# Side-chain swaps in a minibinder for a ketosteroid isomerase-related protein

Target, a ketosteroid isomerase-related protein from Actinomycetota: MPAQTSVEKVRSYYTCVDKGDVPGLLALFAPDAVYHRPGYPPMNGRTELSRFYRGDRVIETGGHTLNSVTADDGGVAVQGTFAGVLKDGCEVSLRFADFFAFTDDGLFARRDTFFFSPMV

Starting binder, 65 residues: SLEEERRHRAILQRLVAEIERLMVEVKEAGSGGPGNKERIKRLSDLAAQYDHHSYKLIEAIKRNR

The binder lays two helices and their connecting loop across the target's strands and neighbouring loops. The target offers aromatic surface at Phe99, Phe114 and Phe116, charges at Arg110 and Asp112, and a stretch from His36 to Pro41 with backbone available for hydrogen bonds.

All structures and outcomes here are computed, and none has been checked by experiment. Each variant is compared with the baseline, the best design so far, and its swaps carry forward only if it ranks better.

## Along the target's strands

Problem: What does I19T do in helix 1?

Solution: The variant ranks far worse. Binder Ile19 rests against target Phe114. Threonine keeps that contact and adds Phe116, but its smaller, more polar side chain probably suits these rings poorly. Binder Ser44 and Asp45 also lose polar links to target Arg110.

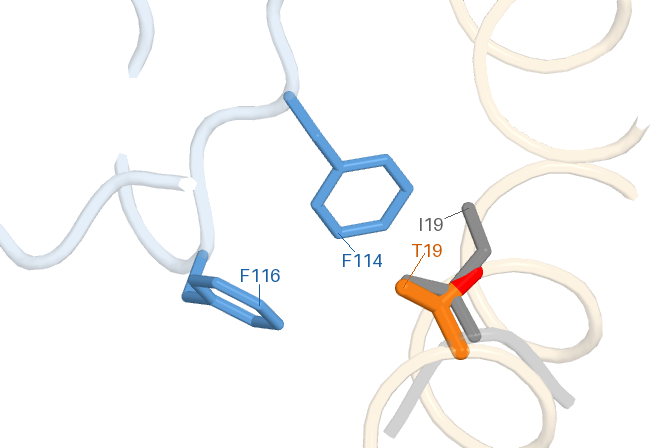
I19T beside target Phe114 and Phe116, with the old side chain gray, the new one orange and target residues blue. In every panel, a dashed line is a polar contact in that particular model; the description keeps to bonds found in a majority of the models.

Problem: How does L43V fare in helix 2?

Solution: It ranks far worse. Binder Leu43 meets target Phe99, which the shorter valine may fail to reach. The variant has no reliable modelled placement to confirm this.

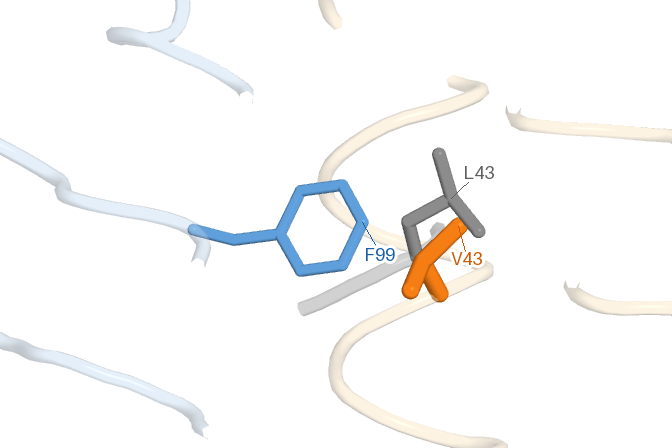
L43V next to target Phe99.

Problem: What follows from I40M in helix 2?

Solution: The ranking is much worse. Binder Ile40 fits against target Gly75 and Ala77, whereas methionine lies over Thr70, Ala71 and Asp72. The longer chain seems to fit the original spot poorly, and binder Asp45 loses its salt bridge to target Arg110.

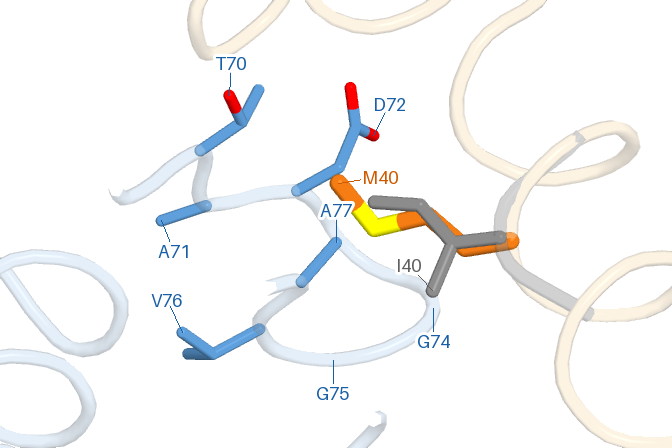
I40M with target Thr70 to Asp72 and Gly74 to Ala77.

## Around target Arg110 and Phe99

Problem: Where does S44M+A48E, in helix 2, rank?

Solution: Far worse than the baseline. Binder Ser44 hydrogen-bonds to target Arg110 and Asp112, while methionine instead touches Phe99, Phe100 and Ala101. Binder position 48 leaves target His36 for a salt bridge with Arg110, and binder Asp45 loses its own. This pair cannot separate the two effects.

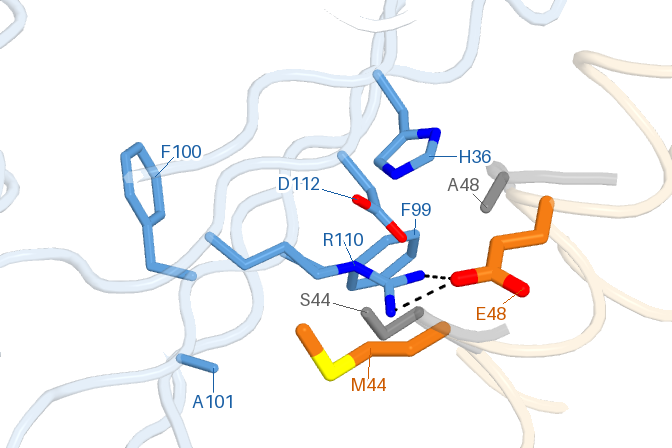
S44M+A48E among target His36, Phe99, Arg110 and Asp112.

Problem: What about S44I alone?

Solution: This ranks far worse. Isoleucine contacts target Phe99 and Arg110 without serine's hydrogen bonds. The binder also loses the Asp45 salt bridge and its Ala48 and Asp51 contacts with target His36, suggesting that position 44 needs to be small and polar.

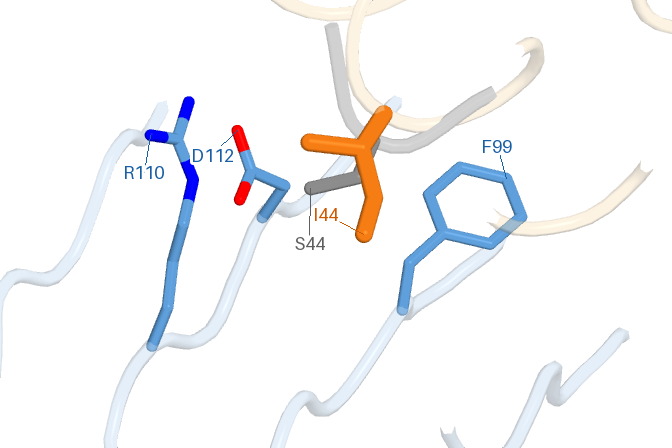
S44I near target Phe99, Arg110 and Asp112.

Problem: How does N36Y+S44Y, both in helix 2, compare?

Solution: The pair ranks much worse. Binder Asn36 only grazes target Thr70 and Asp72, while Ser44 is closely engaged. Crowding at position 44 is plausible, but the predicted complex is uncertain and neither tyrosine is tested alone.

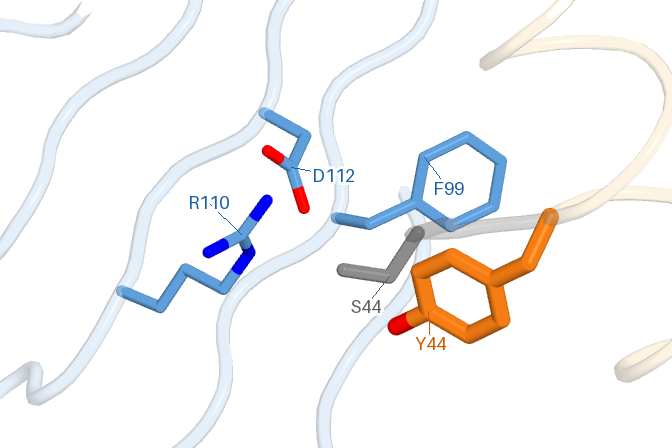
S44Y with target Phe99, Arg110 and Asp112.

Problem: What happens with V26H+L43W, one swap in each helix?

Solution: The design ranks far worse. Binder Val26 normally touches target Thr70, and Leu43 touches Phe99. The bulkier rings may not fit, though without a dependable structure the cause stays open.

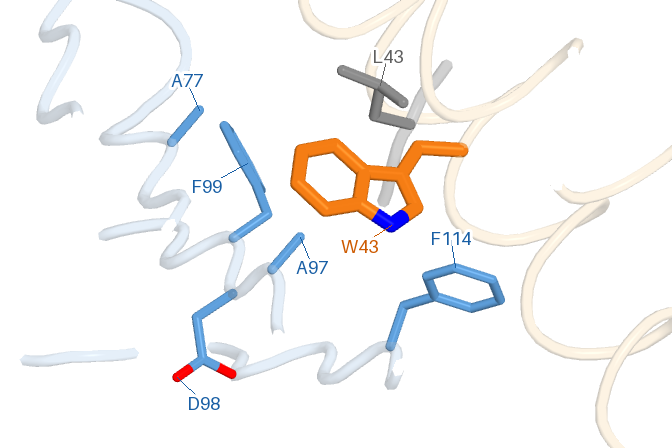
L43W among target Ala77, Ala97, Phe99 and Phe114.

Problem: What is the effect of M23L in helix 1?

Solution: It ranks better and becomes the baseline. Leucine keeps methionine's contacts with target Gln79 and Phe99 and adds Ala97 and Phe116. Its branched shape probably fills this largely nonpolar patch more snugly.

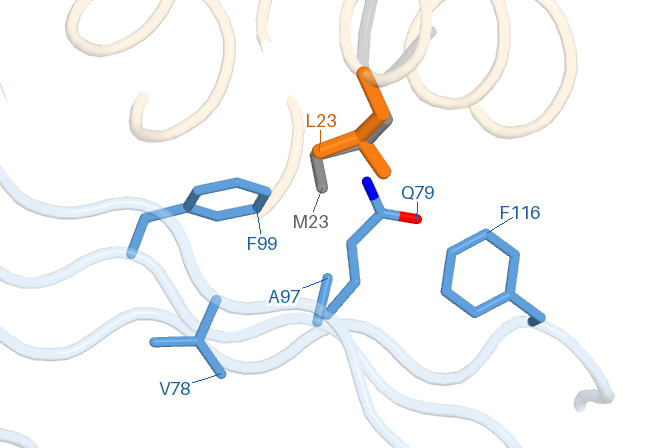
M23L with target Gln79, Ala97, Phe99 and Phe116.

## Beside target His36 and Pro38

Problem: How does A48G fare in helix 2?

Solution: It ranks far worse. Binder Ala48 sets its methyl against target His36, while glycine makes no lasting contact. Glycine's flexibility may also weaken the helix.

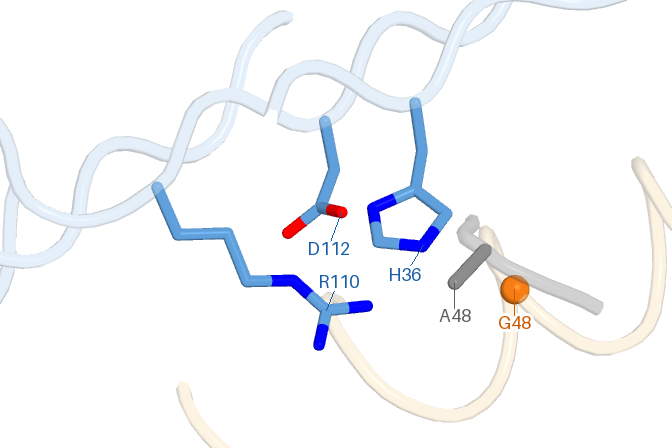
A48G near target His36, Arg110 and Asp112.

Problem: What does D51S do, one turn further along?

Solution: This variant ranks better, so D51S joins M23L in the baseline. Serine retains contact with target His36 and Arg37, including the hydrogen bond to the Arg37 backbone, but gives up Pro38. Binder Asn36 also settles against target Asp72. A neutral side chain may be easier to bury here than aspartate, though the contacts alone do not explain the gain.

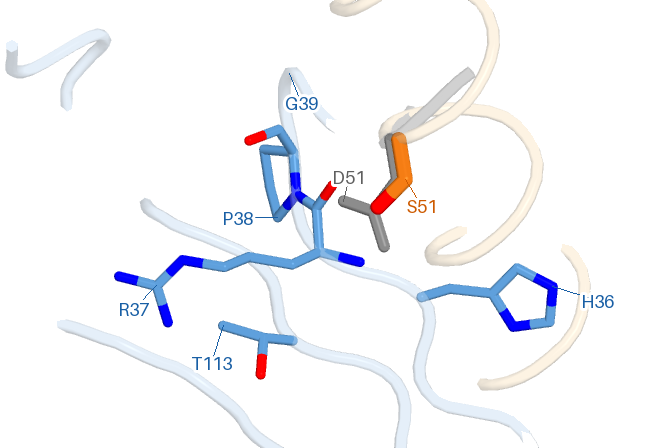
D51S alongside target His36 to Gly39 and Thr113.

Problem: Where does the neighbouring swap Y50M rank?

Solution: Much worse than the baseline. Binder Tyr50 spans target Pro38 and Phe114, and methionine keeps only Phe114. The broad ring seems important for joining these surfaces, and a new hydrogen bond from binder Ser51 to the target Tyr40 backbone does not compensate.

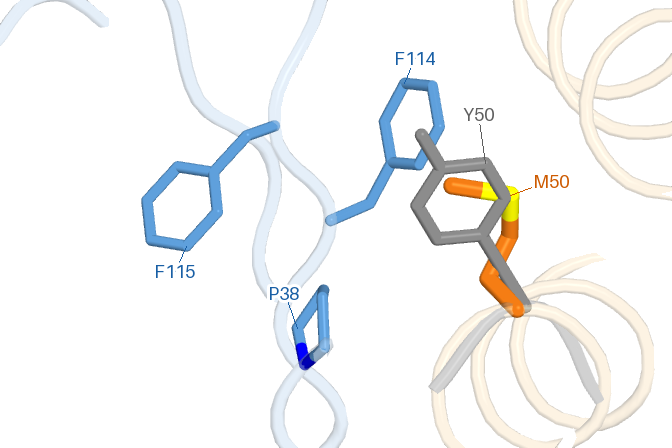
Y50M with target Pro38, Phe114 and Phe115.

## Target Phe114, Phe116 and the edges of the site

Problem: What comes of V16S+E20Q in helix 1?

Solution: The pair ranks better, and both swaps carry forward. Binder position 16 still touches target Phe114, while position 20 now reaches Phe114 as well as Phe116. Binder Leu57 and Ile61 gain contact with target Val120, and binder Ser54 hydrogen-bonds to the target Gly39 backbone. Removing a charge beside the rings may help, but neither swap can be credited alone.

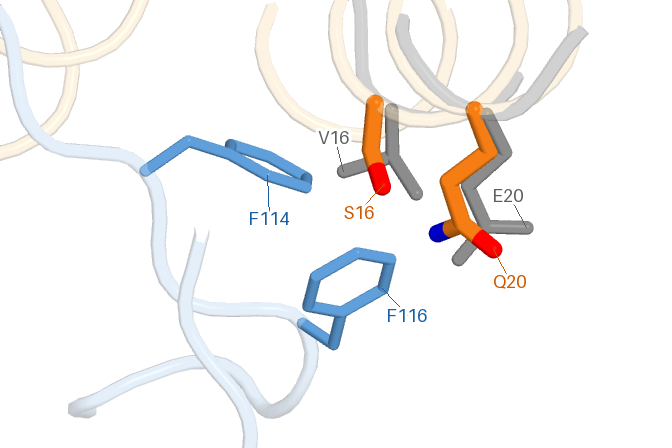
V16S+E20Q beside target Phe114 and Phe116.

Problem: How does Q20R+A48E, spanning both helices, compare?

Solution: It ranks about the same, so the baseline stays. Binder Arg20 loses target Phe114 but keeps Phe116 and hydrogen-bonds to its backbone. Binder Glu48 holds target His36 and adds a salt bridge to Arg110. Glutamate is thus tolerated in this setting, although the two swaps could offset each other.

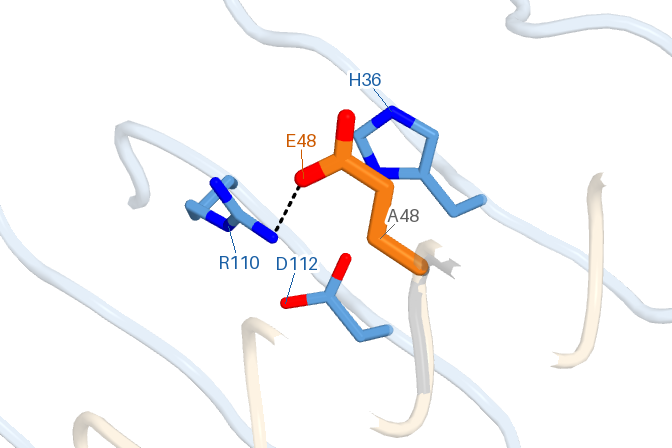
A48E with target His36, Arg110 and Asp112.

Problem: What does I40T do in helix 2?

Solution: The ranking hardly moves, and Ile40 stays. Threonine keeps target Gly75, drops Ala77 and hydrogen-bonds to Asp72, which loses its bond to binder Gly32. Unlike methionine, threonine shares isoleucine's compact branching, which may preserve the fit.

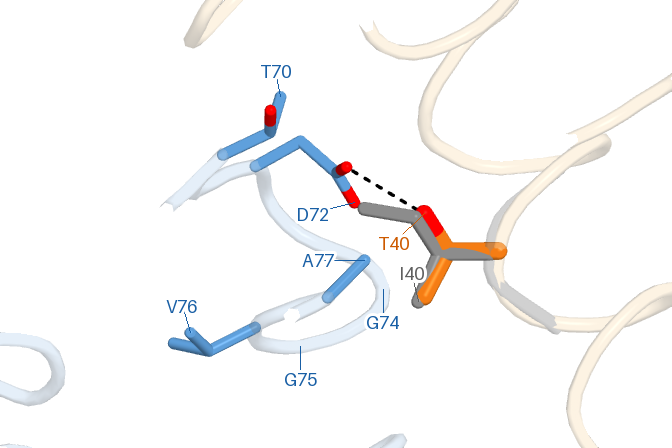
I40T near target Asp72, Gly75 and Ala77.

Problem: What about I61W, near the end of helix 2?

Solution: It ranks roughly level and is not kept. Tryptophan loses isoleucine's contact with target Val120 and finds no steady partner, while binder Ile58 shifts from target Gly39 to Met119. This edge contact appears to matter little.

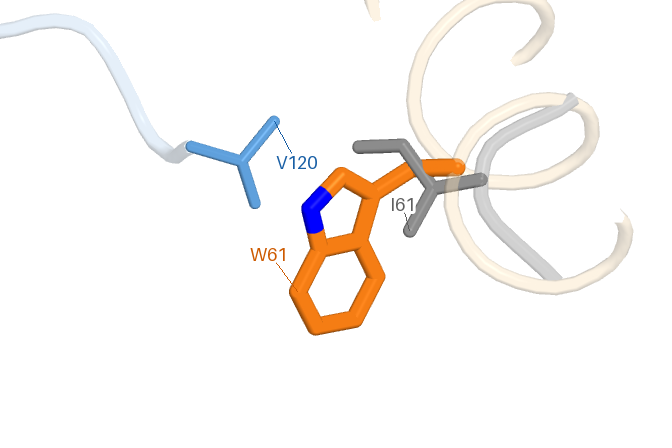
I61W and target Val120.

Problem: How does N36T fare, early in helix 2?

Solution: The rank is essentially unchanged, and Asn36 remains. Either side chain touches target Asp72. Binder Leu23 gains a backbone hydrogen bond to target Gln79, and binder Lys37 meets Asp72. These gains may balance the lost links from binder Gly32 to target Ala71 and from binder Ile61 to target Val120.

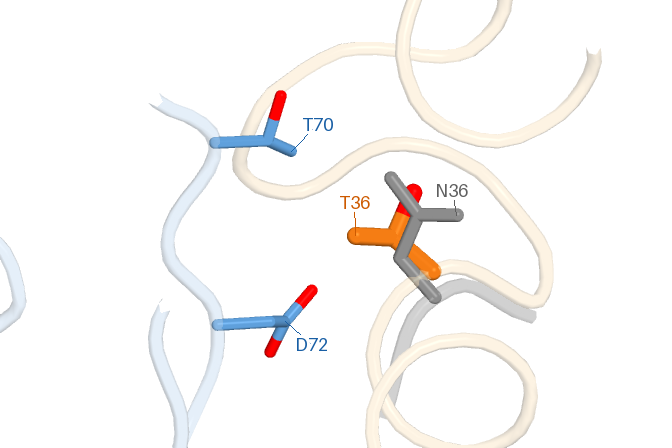
N36T beside target Thr70 and Asp72.

Problem: What follows from G32L in the binder's loop?

Solution: It ranks about even with the baseline, which stands. Leucine preserves the backbone hydrogen bond with target Ala71 and trades the one to Asp72 for packing against it. The Ala71 link needs no side chain, which may explain the tolerance.

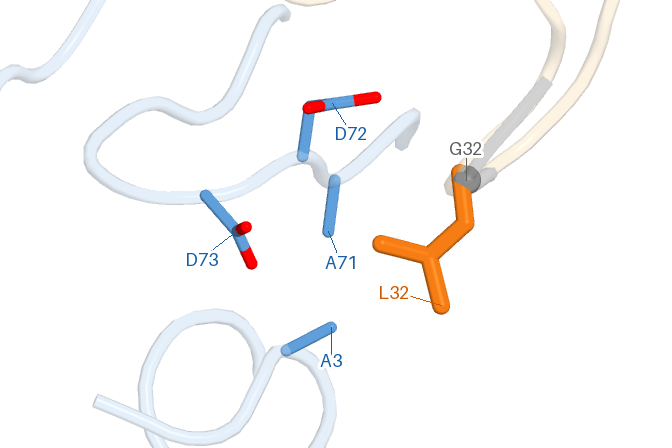
G32L with target Ala71, Asp72 and Asp73.

## The whole interface

The best design carries V16S+E20Q+M23L+D51S. It ranks far better than the start, and its interface is predicted with confidence.

Final binder: SLEEERRHRAILQRLSAEIQRLLVEVKEAGSGGPGNKERIKRLSDLAAQYSHHSYKLIEAIKRNR

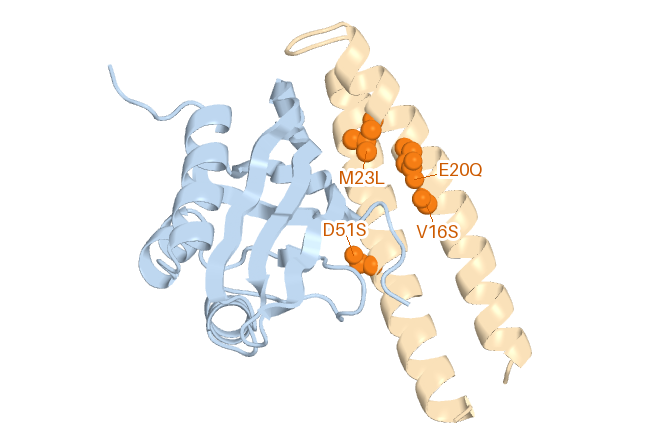
The final complex, with the target pale blue, the binder pale orange and the side chains that differ from the start as orange spheres.

The predictions favor a closely fitted nonpolar core: binder Ile19 on target Phe114, Leu23 against Ala97, Phe99 and Phe116, Leu43 on Phe99, and the Tyr50 ring across Pro38 and Phe114. Beside that core, they favor a small hydrogen-bonding serine at binder position 44, facing target Arg110 and Asp112. Binder position 48 does best with a side chain that reaches target His36, position 40 with a compact branched one, and position 51 with neutral serine. Binder Ser16 and Gln20 are favored as a pair, while positions 32, 36 and 61 tolerate the single swaps tried.

For predicted binding, avoid shortening binder Ile19 or Leu43, removing the ring at 50, or placing methionine at 40, bulk at 44 or glycine at 48.